Engineer: A lone phenylalanine stands out in a mostly helical site on our target, the exodeoxyribonuclease 7 small subunit from Clostridia.

The target sequence is: MDNTYVLPDNLTYEEAIRRLEAIVSKLERGDAPLDESMEFFREGVALSNFCSRTLLEMKEEMVKLVDAGGRTEEIHEDA

The starting minibinder, 82 residues long, is: SKSTFEIIADYSPEDKDVVKAVKKIIAPKENLEEDAKNFLDMYILVKFSPEELMALSDEEKKELEEEKEELAKEIVEEIKEN

How do they meet?

Analyst: Every structure and outcome here comes from computation, with nothing measured in a laboratory. Binder helix 2 lies across that phenylalanine, Phe41, and the target's Leu20, Val24 and Val45. Helix 1 sits by target Leu27 and Glu28, while helix 3 reaches target Tyr13 and Leu55.

Engineer: What happens with the binder swaps Lys24Met and Val46Leu?

Analyst: The mutant ranks far lower than the start and has no reliable placement. Methionine cannot make Lys24's hydrogen bonds to the target backbone at Gly30 and Ala32, and leucine may fit badly where Val46 meets target Leu20, Glu21 and Val24. Either swap could be responsible.

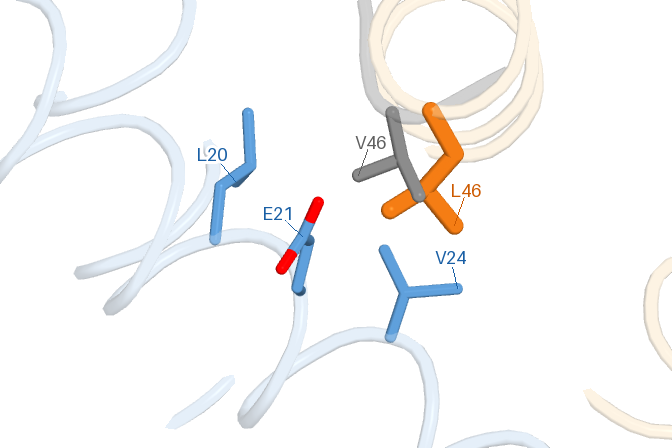
Val46Leu overlaid on the starting pose near target Leu20, Glu21 and Val24, with the old side chain gray, the new orange and target residues blue. Each close-up shows one of several predicted models, with close polar atoms joined by dashes; the text counts only contacts that most of the models share.

Engineer: And Leu56Asp, Lys61Leu and Lys62Gln?

Analyst: That is a far poorer predicted binder, with an uncertain pose. In the parent sequence, loop residue Leu56 hydrogen-bonds through its backbone to target Lys59, Lys61 lies near that same positive charge, and Lys62 has no lasting contact. Easing repulsion should help, so the contacts leave this loss unexplained.

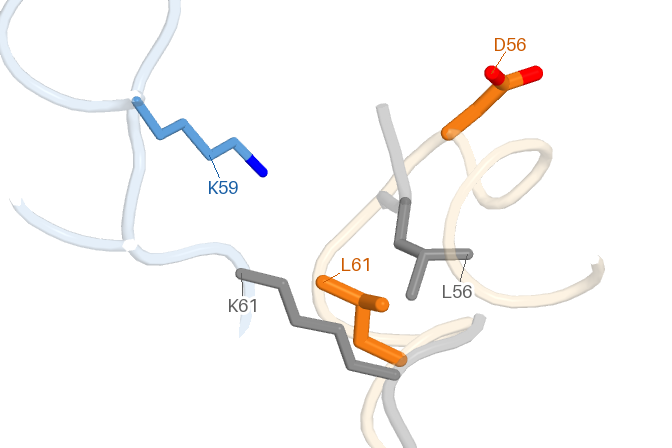
Leu56Asp and Lys61Leu overlaid on the starting pose beside target Lys59.

Engineer: What about Pro13Lys, Asp15Gln and Tyr43Lys?

Analyst: This mutant ranks higher and becomes the parent sequence. On helix 2, Tyr43 only grazes target Val24 and Glu28, whereas lysine forms a salt bridge with Glu28. That charge pairing plausibly helps, though the helix 1 swaps, which lack steady target contact, may contribute.

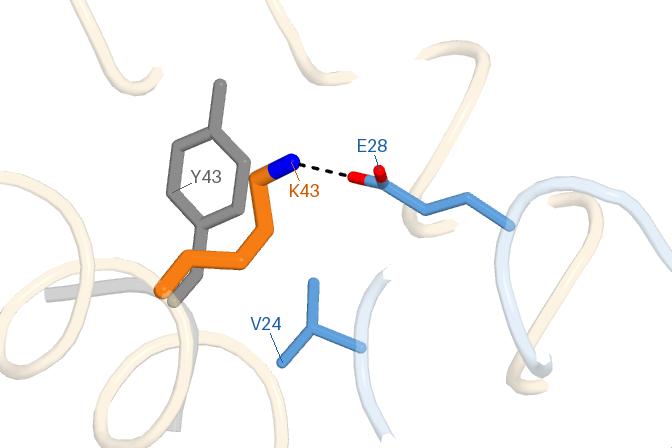
Tyr43Lys beside target Val24 and Glu28.

Engineer: How do Lys43Gln and Val46Glu fare?

Analyst: The mutant is predicted to bind far worse and cannot be placed with confidence. Glutamine lacks the charge for the salt bridge, while glutamate puts an acid where Val46 rests against target Leu20 and Glu21. Repulsion from Glu21 may compound the loss.

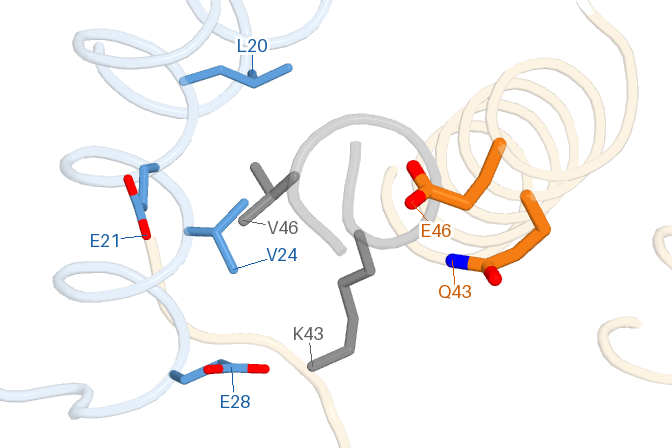
Lys43Gln and Val46Glu on the parent's pose, with target Leu20, Glu21, Val24 and Glu28.

Engineer: And Phe39Glu, Leu45Lys and Met54Ala?

Analyst: It ranks far lower, with no dependable pose. In the parent sequence, Phe39 covers target Val24, Leu27, Glu28 and Phe41; Leu45 meets target Leu20, Ser48 and Cys51; and Met54 lies against target Leu55, Met58, Lys59 and Met62. Charging or shortening these side chains probably strips away nonpolar packing.

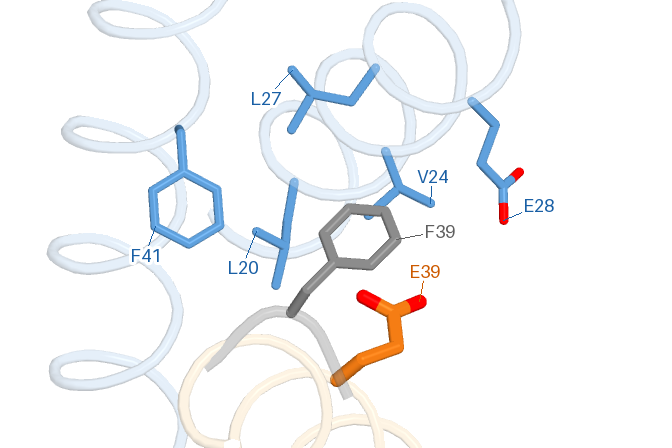
Phe39Glu on the parent's pose, with target Leu20, Val24, Leu27, Glu28 and Phe41.

Engineer: What comes of Ile25Gln with Lys43Gly?

Analyst: A far poorer predicted binder, whose position is unresolved. Ile25 on helix 1 touches target Met38 and Phe41, greasy partners for a polar glutamine. Glycine removes the salt bridge and may also loosen helix 2.

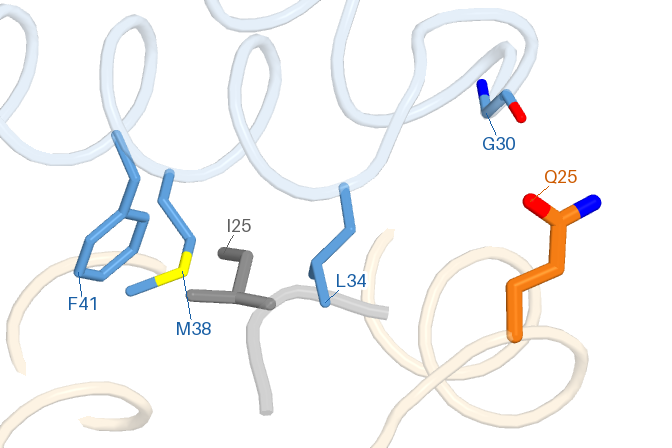
Ile25Gln on the parent's pose, with target Gly30, Leu34, Met38 and Phe41.

Engineer: How about Leu45Phe, Pro50Trp and Leu53Tyr?

Analyst: The mutant ranks lower. Phe45 gives up target Leu20 while reaching Ser52 and Leu55, Trp50 adds target Met58 to Tyr13, and Tyr53 stays on target Leu55. Binder Met54 also loses target Met62. The bulky rings reach farther but perhaps fit less snugly.

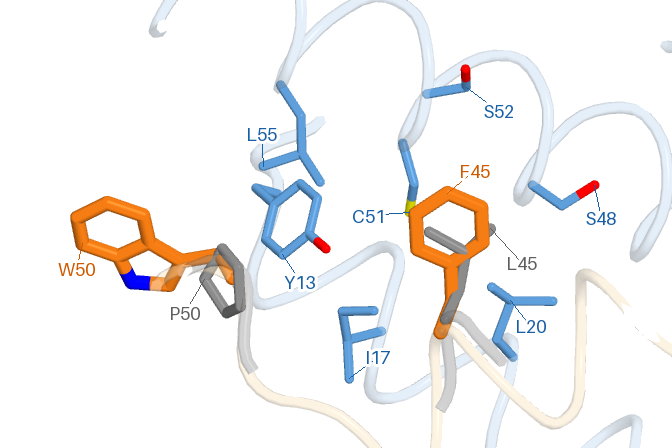
Leu45Phe and Pro50Trp among target Tyr13, Leu20, Ser48, Cys51, Ser52 and Leu55.

Engineer: And Asp35Gln with Lys43Tyr?

Analyst: It is predicted to bind far worse, without a trustworthy pose. Restoring tyrosine forfeits the bridge to target Glu28. Yet the starting design docks with that tyrosine, so replacing Asp35, which leans on target Phe41, may matter too.

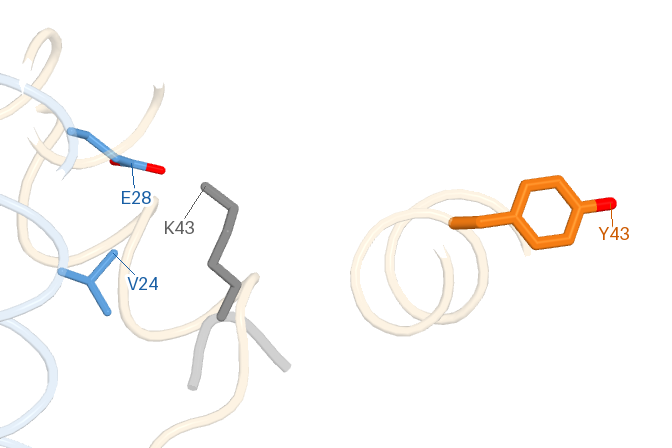
Lys43Tyr on the parent's pose, with target Val24 and Glu28.

Engineer: What do Lys23Leu and Ser57Thr do?

Analyst: They give a far better predicted binder, which becomes the parent sequence. Neither position, in helix 1 and a loop respectively, holds a steady target contact before or after. Elsewhere, binder Val22 gains target Glu28 and binder Ile26 gains target Ser37, while binder Ile25 and Met54 lose target Phe41 and Met62, respectively. Helix 1 may settle differently, but the contacts don't establish the cause.

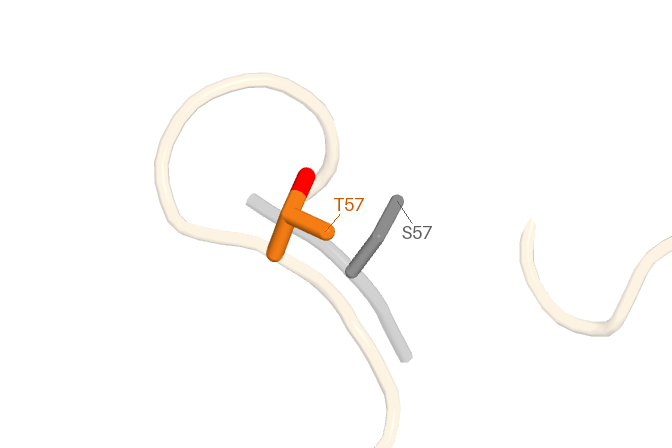
Ser57Thr, with no target residue near enough to draw.

Engineer: And Lys29Met with Phe39Arg?

Analyst: This ranks far lower and has no clear placement. Lys29 sits in a loop, by now without a stable target partner, so suspicion falls on arginine, which puts a charge where Phe39's ring covers target Val24, Leu27 and Phe41. Nearby target Glu28 apparently cannot compensate.

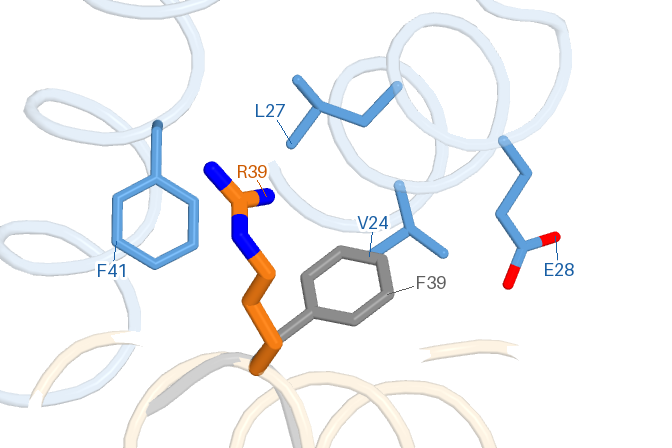
Phe39Arg on the parent's pose, with target Val24, Leu27, Glu28 and Phe41.

Engineer: What about Ala55Leu and Asp58Tyr?

Analyst: The mutant ranks about the same, so the parent sequence stays. Binder position 55 gains a glancing contact with target Lys59, position 58 loses one, and binder Lys61 is no longer near that charge. These look like peripheral changes.

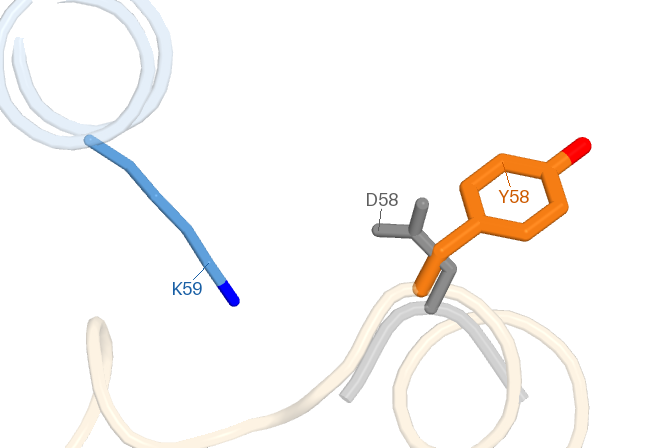
Asp58Tyr near target Lys59.

Engineer: How do Met42Thr and Pro50Phe compare?

Analyst: Together they make a poorer predicted binder. Met42 spans target Leu20, Val24, Phe41, Gly44 and Val45; threonine keeps only Leu20 and adds a hydrogen bond to target Ser48. Binder Phe39 also loses target Glu28. Phe50 adds target Leu55 and Met58, and binder Leu23 reaches Phe41, but these gains seemingly cannot replace methionine's broad coverage.

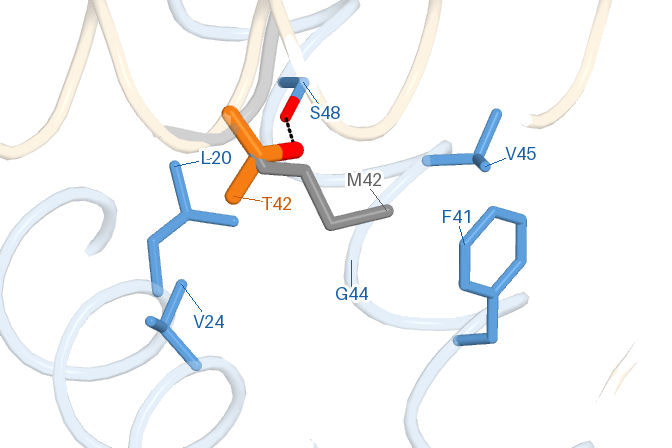
Met42Thr among target Leu20, Val24, Phe41, Gly44, Val45 and Ser48.

Engineer: And Ile25Glu, Asp35Tyr and Leu45Glu?

Analyst: That mutant is predicted to bind far worse, and its pose is unreliable. Ile25 now only skims the target, while Asp35 still meets target Phe41. Burying glutamate in Leu45's place against target Leu20 and Cys51 is a likely cost, though the swaps aren't separated.

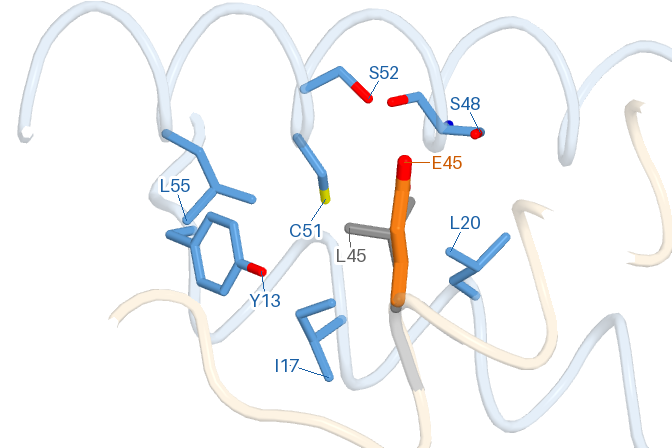
Leu45Glu on the parent's pose, with target residues including Leu20, Ser48 and Cys51.

Engineer: What happens with Asp35Asn and Val46Ile?

Analyst: Predicted binding is essentially unchanged, and neither is kept. Asparagine preserves the contact with target Phe41, suggesting that the charge is dispensable. Isoleucine retains target Leu20 and Glu21 and adds Val24, perhaps fitting because it branches as valine does.

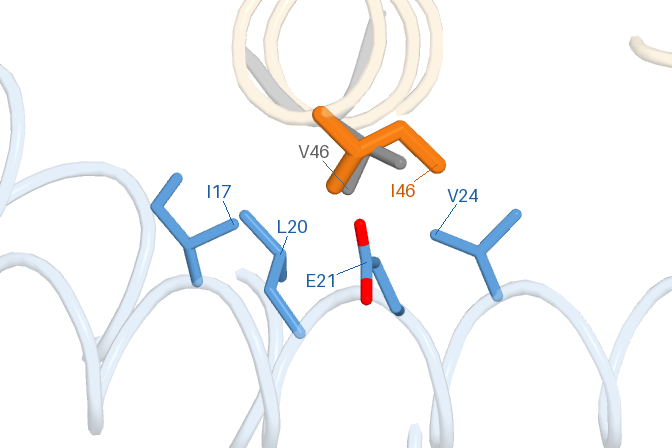
Val46Ile beside target Ile17, Leu20, Glu21 and Val24.

Engineer: And Pro50Gly, Leu53Phe and Met54Leu?

Analyst: The mutant ranks roughly level with the parent sequence, which stays. Glycine only brushes target Tyr13 and Leu55, Phe53 holds Leu55, and Leu54 keeps methionine's partners while adding target Met62. Helix 3 seems tolerant, although gains and losses could cancel.

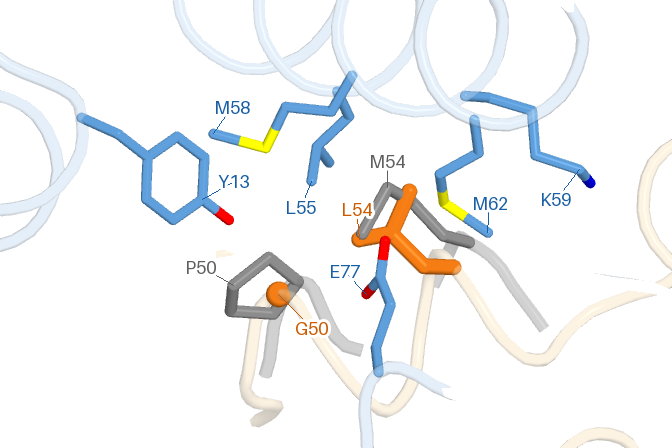
Met54Leu and Pro50Gly with target Tyr13, Leu55, Met58, Lys59 and Met62.

Engineer: How about Met54Lys, Lys61Ile and Glu66Lys?

Analyst: It is a comparable predicted binder and isn't carried forward. Lys54 still lies along target Leu55, Met58 and Lys59, presumably using its hydrocarbon stem. On helix 4, Ile61 removes a like charge near Lys59, and position 66 has no steady contact either way.

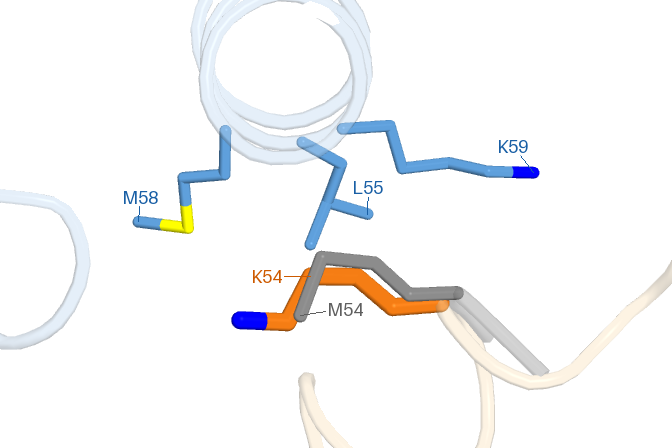
Met54Lys beside target Leu55, Met58 and Lys59.

Engineer: And Ala21Gly, Ala55Glu and Glu67Val?

Analyst: The rank hardly moves, so the parent sequence stands. None of these positions consistently touches the target before or after, and a new contact between binder Ala27 and target Leu34 brings no evident benefit.

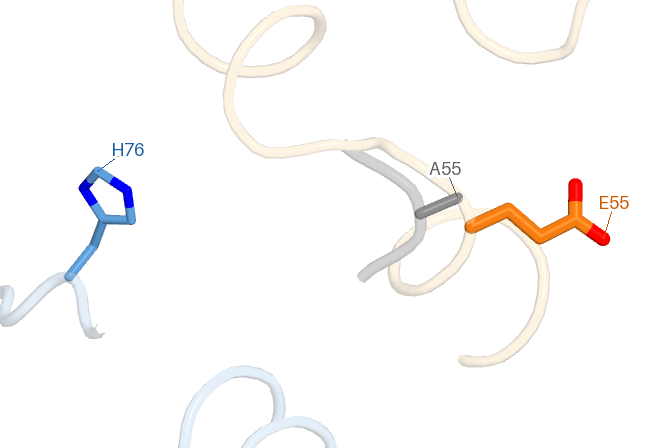
Ala55Glu near target His76.

Engineer: Which design is best overall?

Analyst: The one carrying Pro13Lys, Asp15Gln, Lys23Leu, Tyr43Lys and Ser57Thr. It ranks far higher than the start and has a confidently predicted interface.

Its sequence is: SKSTFEIIADYSKEQKDVVKAVLKIIAPKENLEEDAKNFLDMKILVKFSPEELMALTDEEKKELEEEKEELAKEIVEEIKEN

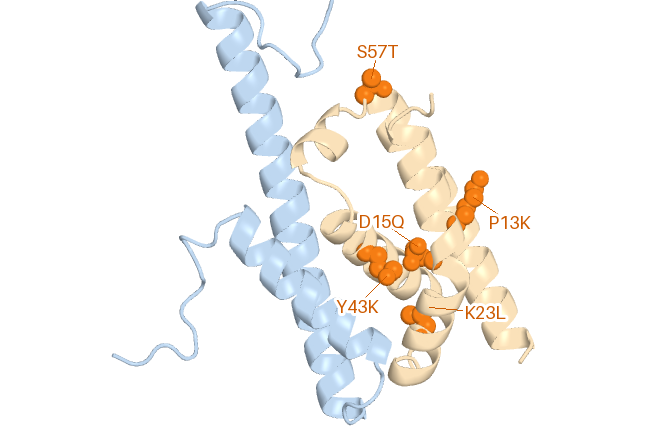
The whole final complex, with the target pale blue, the binder pale orange and side chains that differ from the start as orange spheres.

Engineer: What does this target want from a binder?

Analyst: The predictions favor a nonpolar face on helix 2 against the target's Leu20, Val24, Leu27 and Phe41: an aromatic ring at binder position 39, a long flexible methionine at 42, leucine at 45, and valine or isoleucine at 46. Beside that face, they favor lysine at 43 paired with target Glu28, and accept aspartate or asparagine at 35. Binder Val18, Val22 and Ile26 add nonpolar contact from helix 1, while Pro50, Leu53 and Met54 form a more forgiving edge. Positions outside the interface deserve attention too, since Leu23 and Thr57 together bring the largest predicted gain.

Because the swaps come in groups, each preference is an inference. Still, the predictions argue against charges at 39, 45 or 46, a short polar residue at 42, losing the positive charge at 43, and crowding 45, 50 and 53 with aromatic rings all at once.